# Recognition of an Acetobacterium DUF4258 protein by a nanobody

A surface that mixes hydrocarbon with charge poses a double problem: a partner must cover the nonpolar groups without stranding polar ones away from water. The site on this DUF4258 domain-containing protein from Acetobacterium was such a surface. Its strands presented valine, leucine and tyrosine, while its helices and loops added arginine, lysine, aspartate and further nonpolar groups.

Target sequence: MKIEDLRGLYEKDVVFFTQHVIERCKQRNIRPKHIRIAVMSGSIIEDYPDDFLTPSCLILGYIAPDTPLHIVIASNGESAKIVTAYYPDPDKWMSDMKTRKEFEQ

Starting nanobody (VHH) sequence: QWQLVESGGGLVQAGGSLRLSCTASGFTRPQPLMGWYRQTAGNEREWVAFIFRGGITDYADSVKGRFTISRDNAKNTVYLQMNSLKPEDTAVYYCATDRNGGLGLDGDDLYWGQGTPVTVSS

Here is the predicted structure of the unmutated complex.
Amino acid sequence: MKIEDLRGLYEKDVVFFTQHVIERCKQRNIRPKHIRIAVMSGSIIEDYPDDFLTPSCLILGYIAPDTPLHIVIASNGESAKIVTAYYPDPDKWMSDMKTRKEFEQ
Amino acid sequence: QWQLVESGGGLVQAGGSLRLSCTASGFTRPQPLMGWYRQTAGNEREWVAFIFRGGITDYADSVKGRFTISRDNAKNTVYLQMNSLKPEDTAVYYCATDRNGGLGLDGDDLYWGQGTPVTVSS
Repeated sequence: MKIEDLRGLYEKDVVFFTQHVIERCKQRNIRPKHIRIAVMSGSIIEDYPDDFLTPSCLILGYIAPDTPLHIVIASNGESAKIVTAYYPDPDKWMSDMKTRKEFEQ
Repeated sequence: QWQLVESGGGLVQAGGSLRLSCTASGFTRPQPLMGWYRQTAGNEREWVAFIFRGGITDYADSVKGRFTISRDNAKNTVYLQMNSLKPEDTAVYYCATDRNGGLGLDGDDLYWGQGTPVTVSS
């Protein structure tokens, strides 16, 4: 999917949250406005297009110059759902916050 | 004919470890979102962890740092490694997936397994 399509869904007011996501975001001090900022100024860093019912992607955006946010969004093209939102873990992500680290299991 | 089958539960002493498994059958490809929930008698199921495509995970605060969710897409199996177990972790553990490809974790849209009981003795 393309970031411009997701931005269009925000402008149509058809981006939805589940109660689970609302609660997790409150616990993480992530507000809905932060998620919107990240989508409007961010980029898709991983794309999962082979979900034939609900394609999804991982977005990196910055809600402040040094504050990255990761957003997972699923969309059927007519509406979208926020699947999760979190501050990227530096143990899992390189300093660019978009390249995954390898690590021992 | 969708089935989720949990296994690996049992009795363990506090401080011990267990690994739970959940095998999904009847799906033509790996589900985007798989999760674990747990339930004590007389209470609603509580969310424990989920894993999404790309290895993106999240955990309830009560288990973060102690539990690790992972998956093996070739076996269509998700795992929950439970370390440093406490008596309050005693519950029936359920595997769950969203039947519509991972849009939510709210219970109305989830398929559930039959559960695997875990008892942590003090």

The structures and binding effects described here were computed, and only experiment could confirm them. Residues are numbered sequentially along each chain, with no antibody numbering scheme. Each trial made one edit to the binder and was compared with the template, meaning the best design up to that point.

## Glutamate in place of Asp58

Predicted affinity decreased with glutamate in place of Asp58, in CDR2. The aspartate had formed salt bridges with Arg24 and Arg28, on a helical part of the target, whereas the variant could not be placed reliably. Since the charge was unchanged, the extra methylene probably put the carboxylate at a less suitable distance.

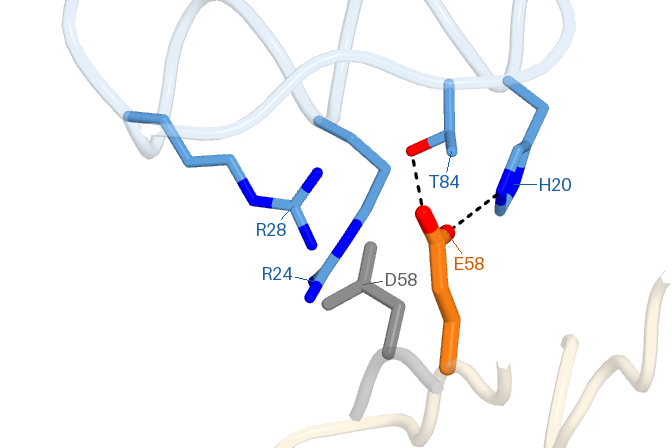
Glutamate (orange) in place of Asp58 (gray), with target residues His20, Arg24, Arg28 and Thr84 in blue. Each close-up shows one of several predicted models, with close polar atoms joined by dashes; the discussion ignores those that don't recur across predictions.

## Phenylalanine in place of Arg29

Phenylalanine in place of Arg29, in CDR1, was predicted to be tolerated. The arginine had only grazed the target's loop residues Asp50 and Phe52, and the new ring found no lasting partner. Little was lost or gained, and the template stayed as it was.

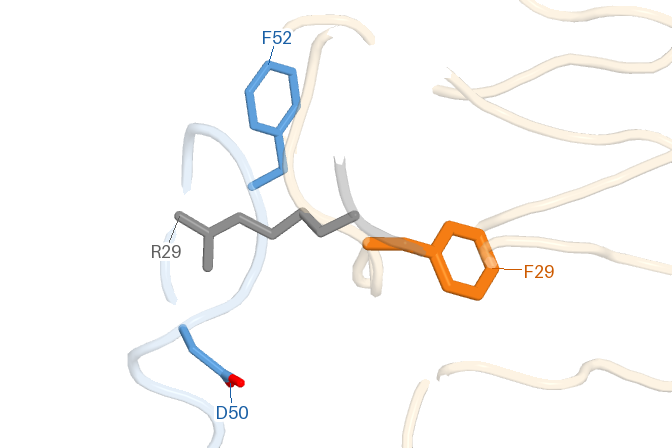
Phenylalanine in place of Arg29, with the target's Asp50 and Phe52.

## Glutamate in place of Leu103

Computed binding held level with glutamate in place of Leu103, in CDR3, and the edit was not kept. Either side chain rested against the target's Thr54, suggesting that glutamate's methylenes could stand in for leucine there. Elsewhere, binder Ile56 lost contact with target Tyr86 at no evident cost.

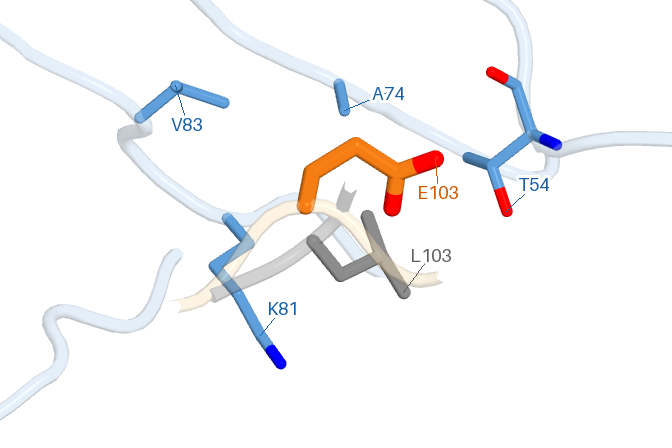
Glutamate in place of Leu103, with target residues Thr54, Ala74, Lys81 and Val83.

## Lysine in place of Asp58

Lysine in place of Asp58 was predicted to weaken binding greatly. The carboxylate that had paired with the target's Arg24 and Arg28 gave way to a positive charge, and no dependable complex emerged. Repulsion from the arginines probably compounded the loss of the salt bridges.

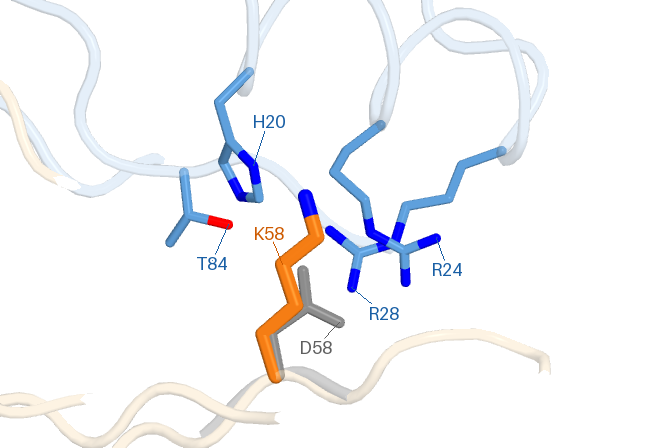
Lysine in place of Asp58, overlaid on the template's pose with target His20, Arg24, Arg28 and Thr84.

## Proline in place of Ile56

With proline in place of Ile56, in CDR2, predicted affinity decreased sharply. Isoleucine had lain against Leu58 and Tyr86 on the target's strands; the variant's position was uncertain. Proline has less nonpolar reach, lacks an amide hydrogen and restricts the backbone, so both packing and loop shape may have suffered.

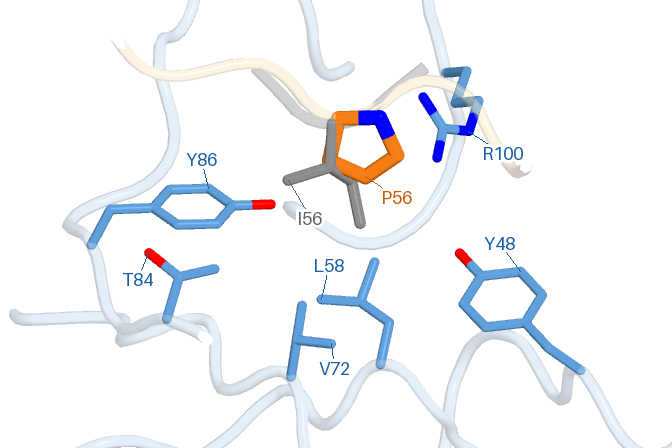
Proline in place of Ile56, superimposed on the template's pose among target residues including Leu58, Val72 and Tyr86.

## Glutamate in place of Thr57

Glutamate in place of Thr57, in CDR2, was predicted to be harmless, though it earned no place in the template. Threonine's hydrogen bond to the target's Lys92 became a marginal contact, despite the opposite charges now on offer. Binder Leu105 gained contact with target Val83, while binder Asp61 lost its salt bridge to target Arg24. These shifts may have offset one another.

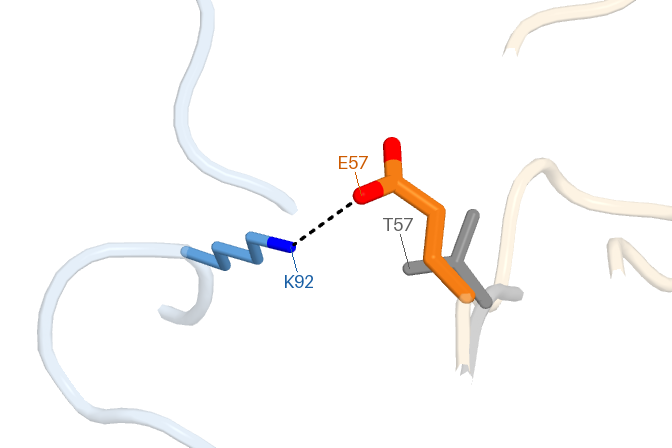
Glutamate in place of Thr57, with the target's Lys92.

## Isoleucine in place of Phe52

Computed binding went down with isoleucine in place of the binder's Phe52, in CDR2. The ring had nestled against Tyr48, Val72 and Val83 on the target's strands, and without it the binding geometry was uncertain. Isoleucine is also hydrophobic, so the ring's breadth and flatness probably mattered.

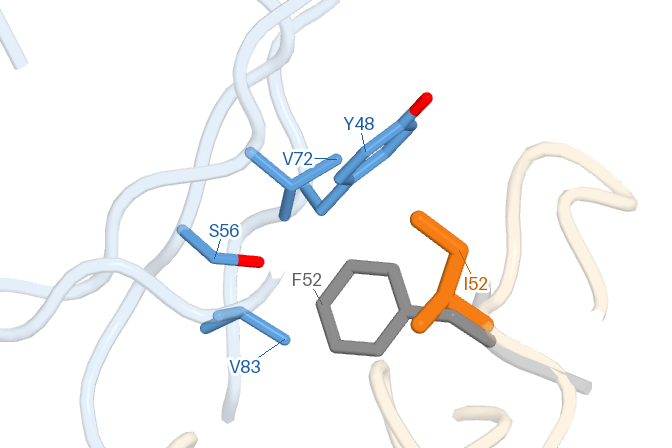
Isoleucine in place of binder Phe52, with target Tyr48, Ser56, Val72 and Val83.

## Phenylalanine in place of Leu105

Phenylalanine in place of Leu105, in CDR3, left predicted affinity about the same and was not carried forward. Leucine had brushed the target's His20, and phenylalanine brushed both Thr18 and His20. The larger side chain apparently buried little additional surface.

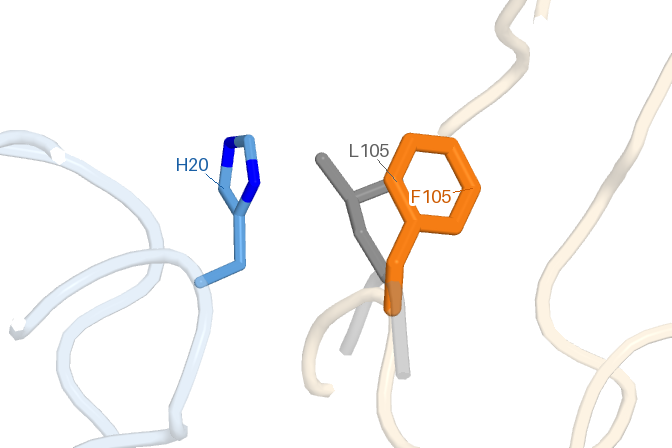
Phenylalanine in place of Leu105, with the target's His20.

## Tyrosine in place of Asp58

Tyrosine in place of Asp58 was predicted to be severely damaging. A neutral phenol could not reproduce the salt bridges to target Arg24 and Arg28, and the variant had no trustworthy placement. Taken with the glutamate and lysine trials, this suggested a need for both negative charge and a short side chain.

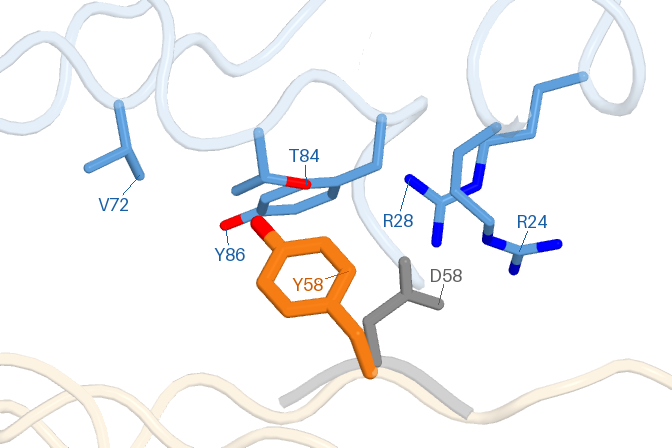
Tyrosine in place of Asp58, overlaid on the template's pose with target Arg24, Arg28, Val72, Thr84 and Tyr86.

## Serine in place of Gly104

Serine in place of Gly104, in CDR3, was predicted to strengthen binding greatly, and this variant became the template. Glycine had made no persistent contact, and serine only skimmed the target's Thr18. Nearby, however, binder Asp106 gained a hydrogen bond to the backbone of target Gln19, while binder Ile56 lost contact with target Leu58.

Serine's own contact hardly explained so large an effect. Because it allows fewer backbone conformations than glycine, it may have favored a loop shape that presented Asp106 to the target.

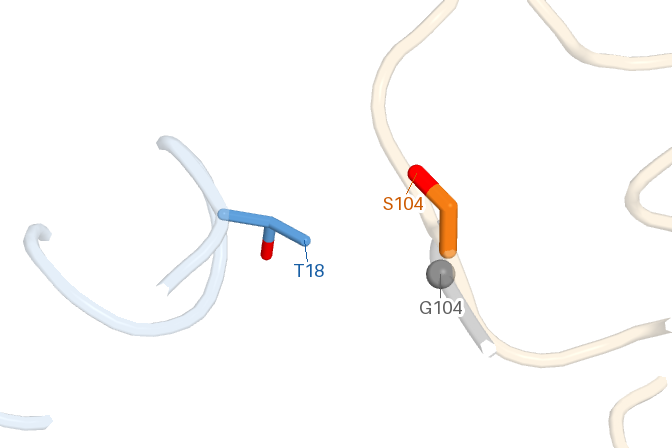
Serine in place of Gly104, with the target's Thr18.

## Leucine in place of Gly102

Predicted affinity increased with leucine in place of Gly102, also in CDR3, and the edit joined Ser104 in the template. Where glycine had lacked a regular partner, leucine's backbone formed a hydrogen bond to the target's Lys81. Binder Asp106 also settled against target Gln19, although binder Leu103 parted from target Ala74. As the new bond involved the main chain, the benefit may have owed more to loop conformation than to hydrophobic burial.

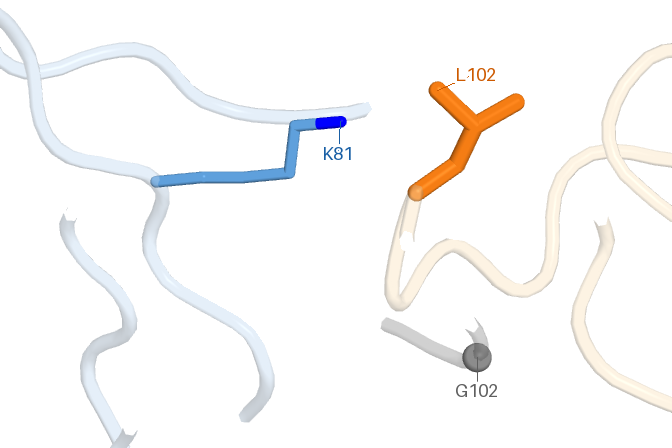
Leucine in place of Gly102, with target Lys81 and the earlier binder overlaid on the new pose.

## Tyrosine in place of Phe52

Tyrosine in place of the binder's Phe52 was predicted to be harmful. The ring kept its contacts with target Tyr48, Val72 and Val83, and packing against target Ser56 became a hydrogen bond. However, binder Arg53 lost its hydrogen bond to the backbone of target Thr54, and binder Asp106 lost contact with target Thr18. Accommodating the hydroxyl seemingly cost more than its bond repaid.

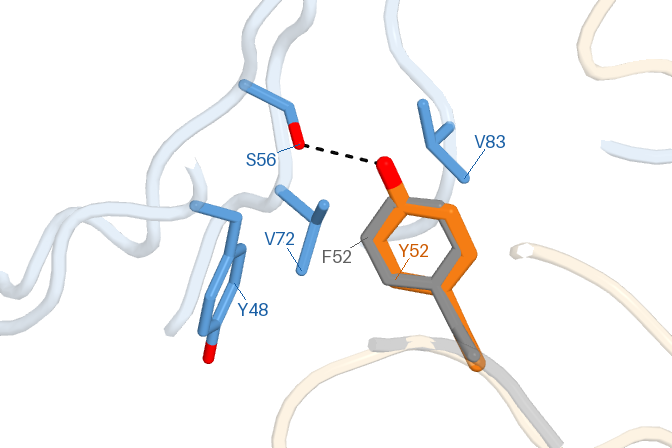
Tyrosine in place of binder Phe52, with target Tyr48, Ser56, Val72 and Val83.

## Asparagine in place of Asp106

With asparagine in place of Asp106, in CDR3, computed binding went down. Aspartate had lain against target Thr18 and Gln19 and hydrogen-bonded to the backbone of Gln19 and His20; asparagine maintained none of this. These target residues lay at the start of a helix, where exposed amide hydrogens and the helix dipole favor an anion. That probably explained why a neutral group of similar size was a poor substitute.

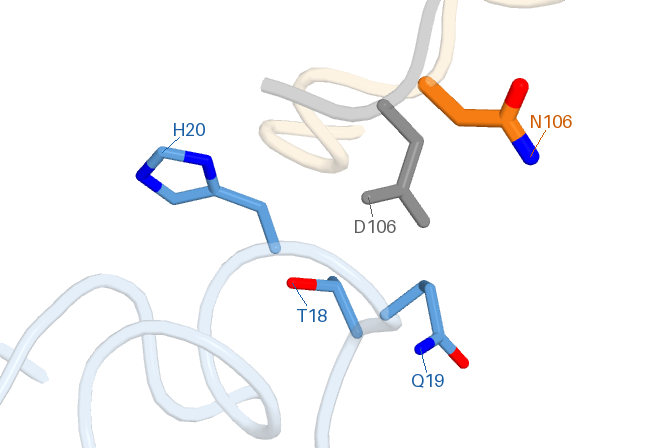
Asparagine in place of Asp106, with the target's Thr18, Gln19 and His20.

## Asparagine in place of Arg53

Asparagine in place of Arg53, in CDR2, was predicted to be tolerated, and the template kept its arginine. On the target, that arginine had leaned on Tyr48 and Asp50, formed a salt bridge with Asp50, and hydrogen-bonded to Ser56 and the Thr54 backbone. Asparagine retained only the Tyr48 contact. The contacts did not explain the even result, though the cost of desolvating and ordering an arginine can cancel much of what its bonds provide.

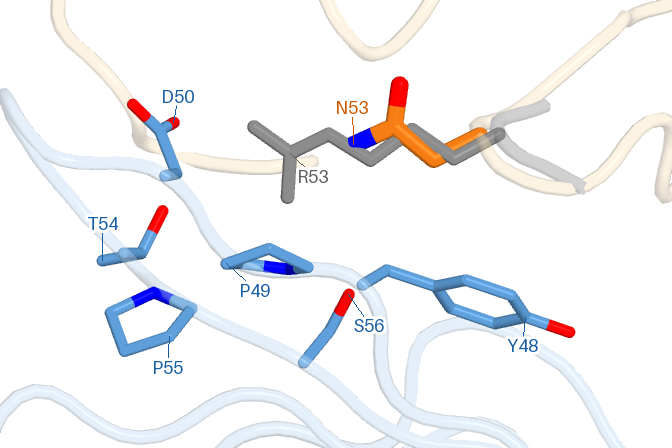
Asparagine in place of Arg53, with target residues including Tyr48, Asp50, Thr54 and Ser56.

## Valine in place of Thr28

Predicted affinity was essentially unchanged with valine in place of Thr28, in CDR1. Neither residue engaged the target consistently, so exchanging a hydroxyl for a methyl presumably had little to act on. Threonine remained in the template.

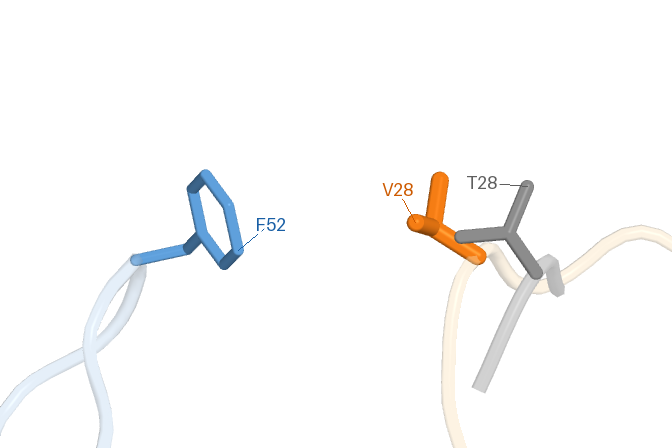
Valine in place of Thr28, with the target's Phe52.

## Isoleucine in place of Phe52, alongside Leu102 and Ser104

On the template carrying Leu102 and Ser104, isoleucine in place of the binder's Phe52 was predicted to weaken binding severely. Of the ring's contacts with target Tyr48, Ser56, Val72 and Val83, only that with Val72 survived. Neighboring binder Arg53 also lost its packing against target Asp50 and its hydrogen bonds to target Ser56 and the Thr54 backbone. The ring thus appeared both to cover the strands and to help position its own loop.

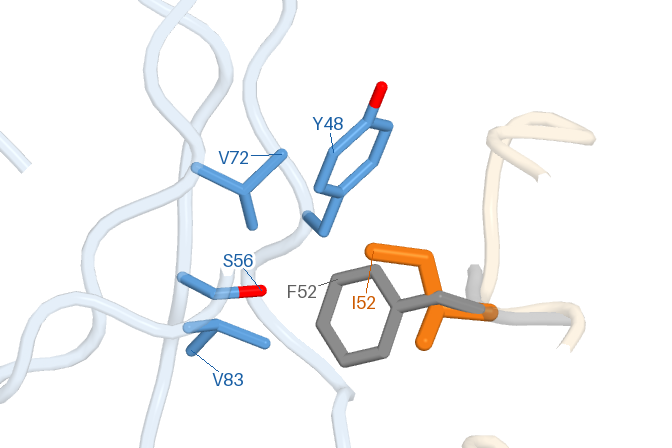
Isoleucine in place of binder Phe52, among the target's Tyr48, Ser56, Val72 and Val83.

## Proline in place of Thr57

Computed binding went down steeply with proline in place of Thr57. In this template threonine made only glancing contact with the target's Lys92, yet the variant could not be positioned with any certainty. Since glutamate had been tolerated here earlier, the likelier cause was proline's constraint on the CDR2 backbone.

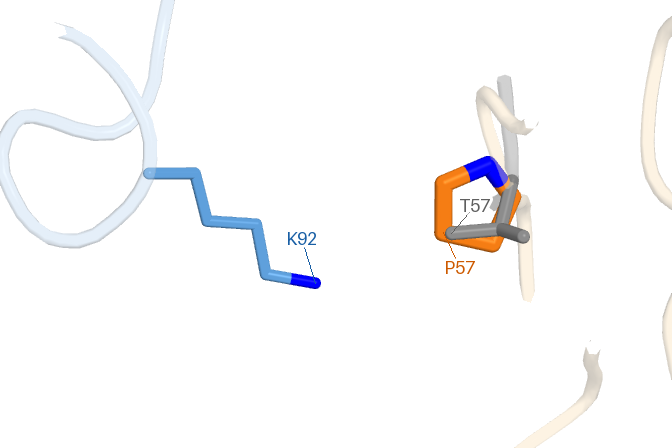
Proline in place of Thr57, with the target's Lys92.

## Tyrosine in place of Arg29

Tyrosine in place of Arg29 was predicted to be helpful and was carried forward. In this template arginine had rested against the target's Phe52. Tyrosine covered both Phe52 and Leu53 of that loop, and binder Pro30 also came against the target's Phe52. An aromatic ring plausibly suited this nonpolar patch. Phenylalanine had brought no gain, but on an earlier template, so the difference could have reflected either the hydroxyl or the intervening CDR3 edits.

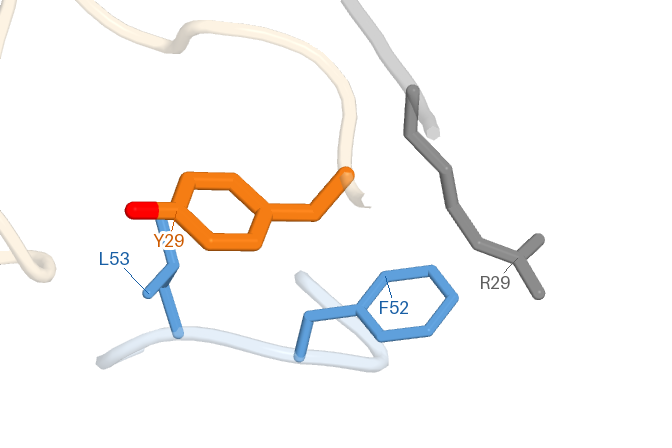
Tyrosine in place of Arg29, with the target's Phe52 and Leu53.

## Tyr29, Leu102 and Ser104 together

The best design overall carried tyrosine in place of Arg29, leucine in place of Gly102 and serine in place of Gly104. Its predicted binding was far stronger than that of the starting nanobody, and its interface was modelled with confidence.

Final sequence: QWQLVESGGGLVQAGGSLRLSCTASGFTYPQPLMGWYRQTAGNEREWVAFIFRGGITDYADSVKGRFTISRDNAKNTVYLQMNSLKPEDTAVYYCATDRNGLLSLDGDDLYWGQGTPVTVSS

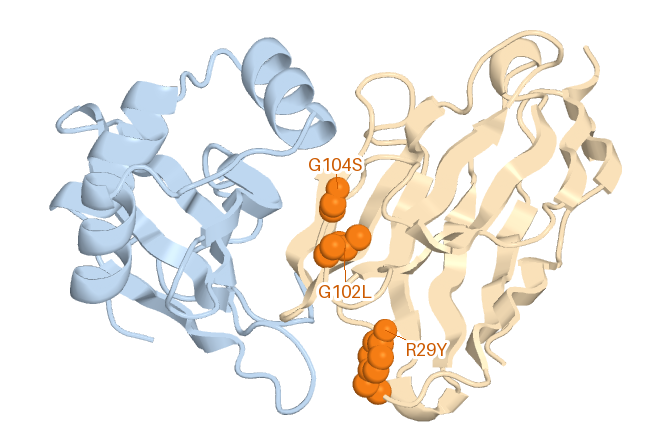
The final complex, with the target in pale blue, the binder in pale orange and the side chains of Tyr29, Leu102 and Ser104 as orange spheres.

## What the target asked of a binder

The predictions favored an aromatic anchor and precisely placed carboxylates. Binder position 52 called for phenylalanine against the target's strands, in preference to isoleucine or tyrosine. Position 58 called for aspartate facing target Arg24 and Arg28, and position 106 for aspartate at the backbone of target Gln19 and His20. Binder Trp47 and Phe50 added packing but were never varied.

Around these anchors, the predictions favored serine at binder position 104 and leucine at 102 over glycine, probably for loop shape, and tyrosine at 29 against the target's Phe52 and Leu53. Binder positions 28, 53, 103 and 105 each accepted the one alternative tried, and 57 accepted glutamate. The edits to avoid were those that reshaped the anchoring ring, lengthened, neutralized or reversed the acid at 58, removed the charge at 106, or put proline at 56 or 57.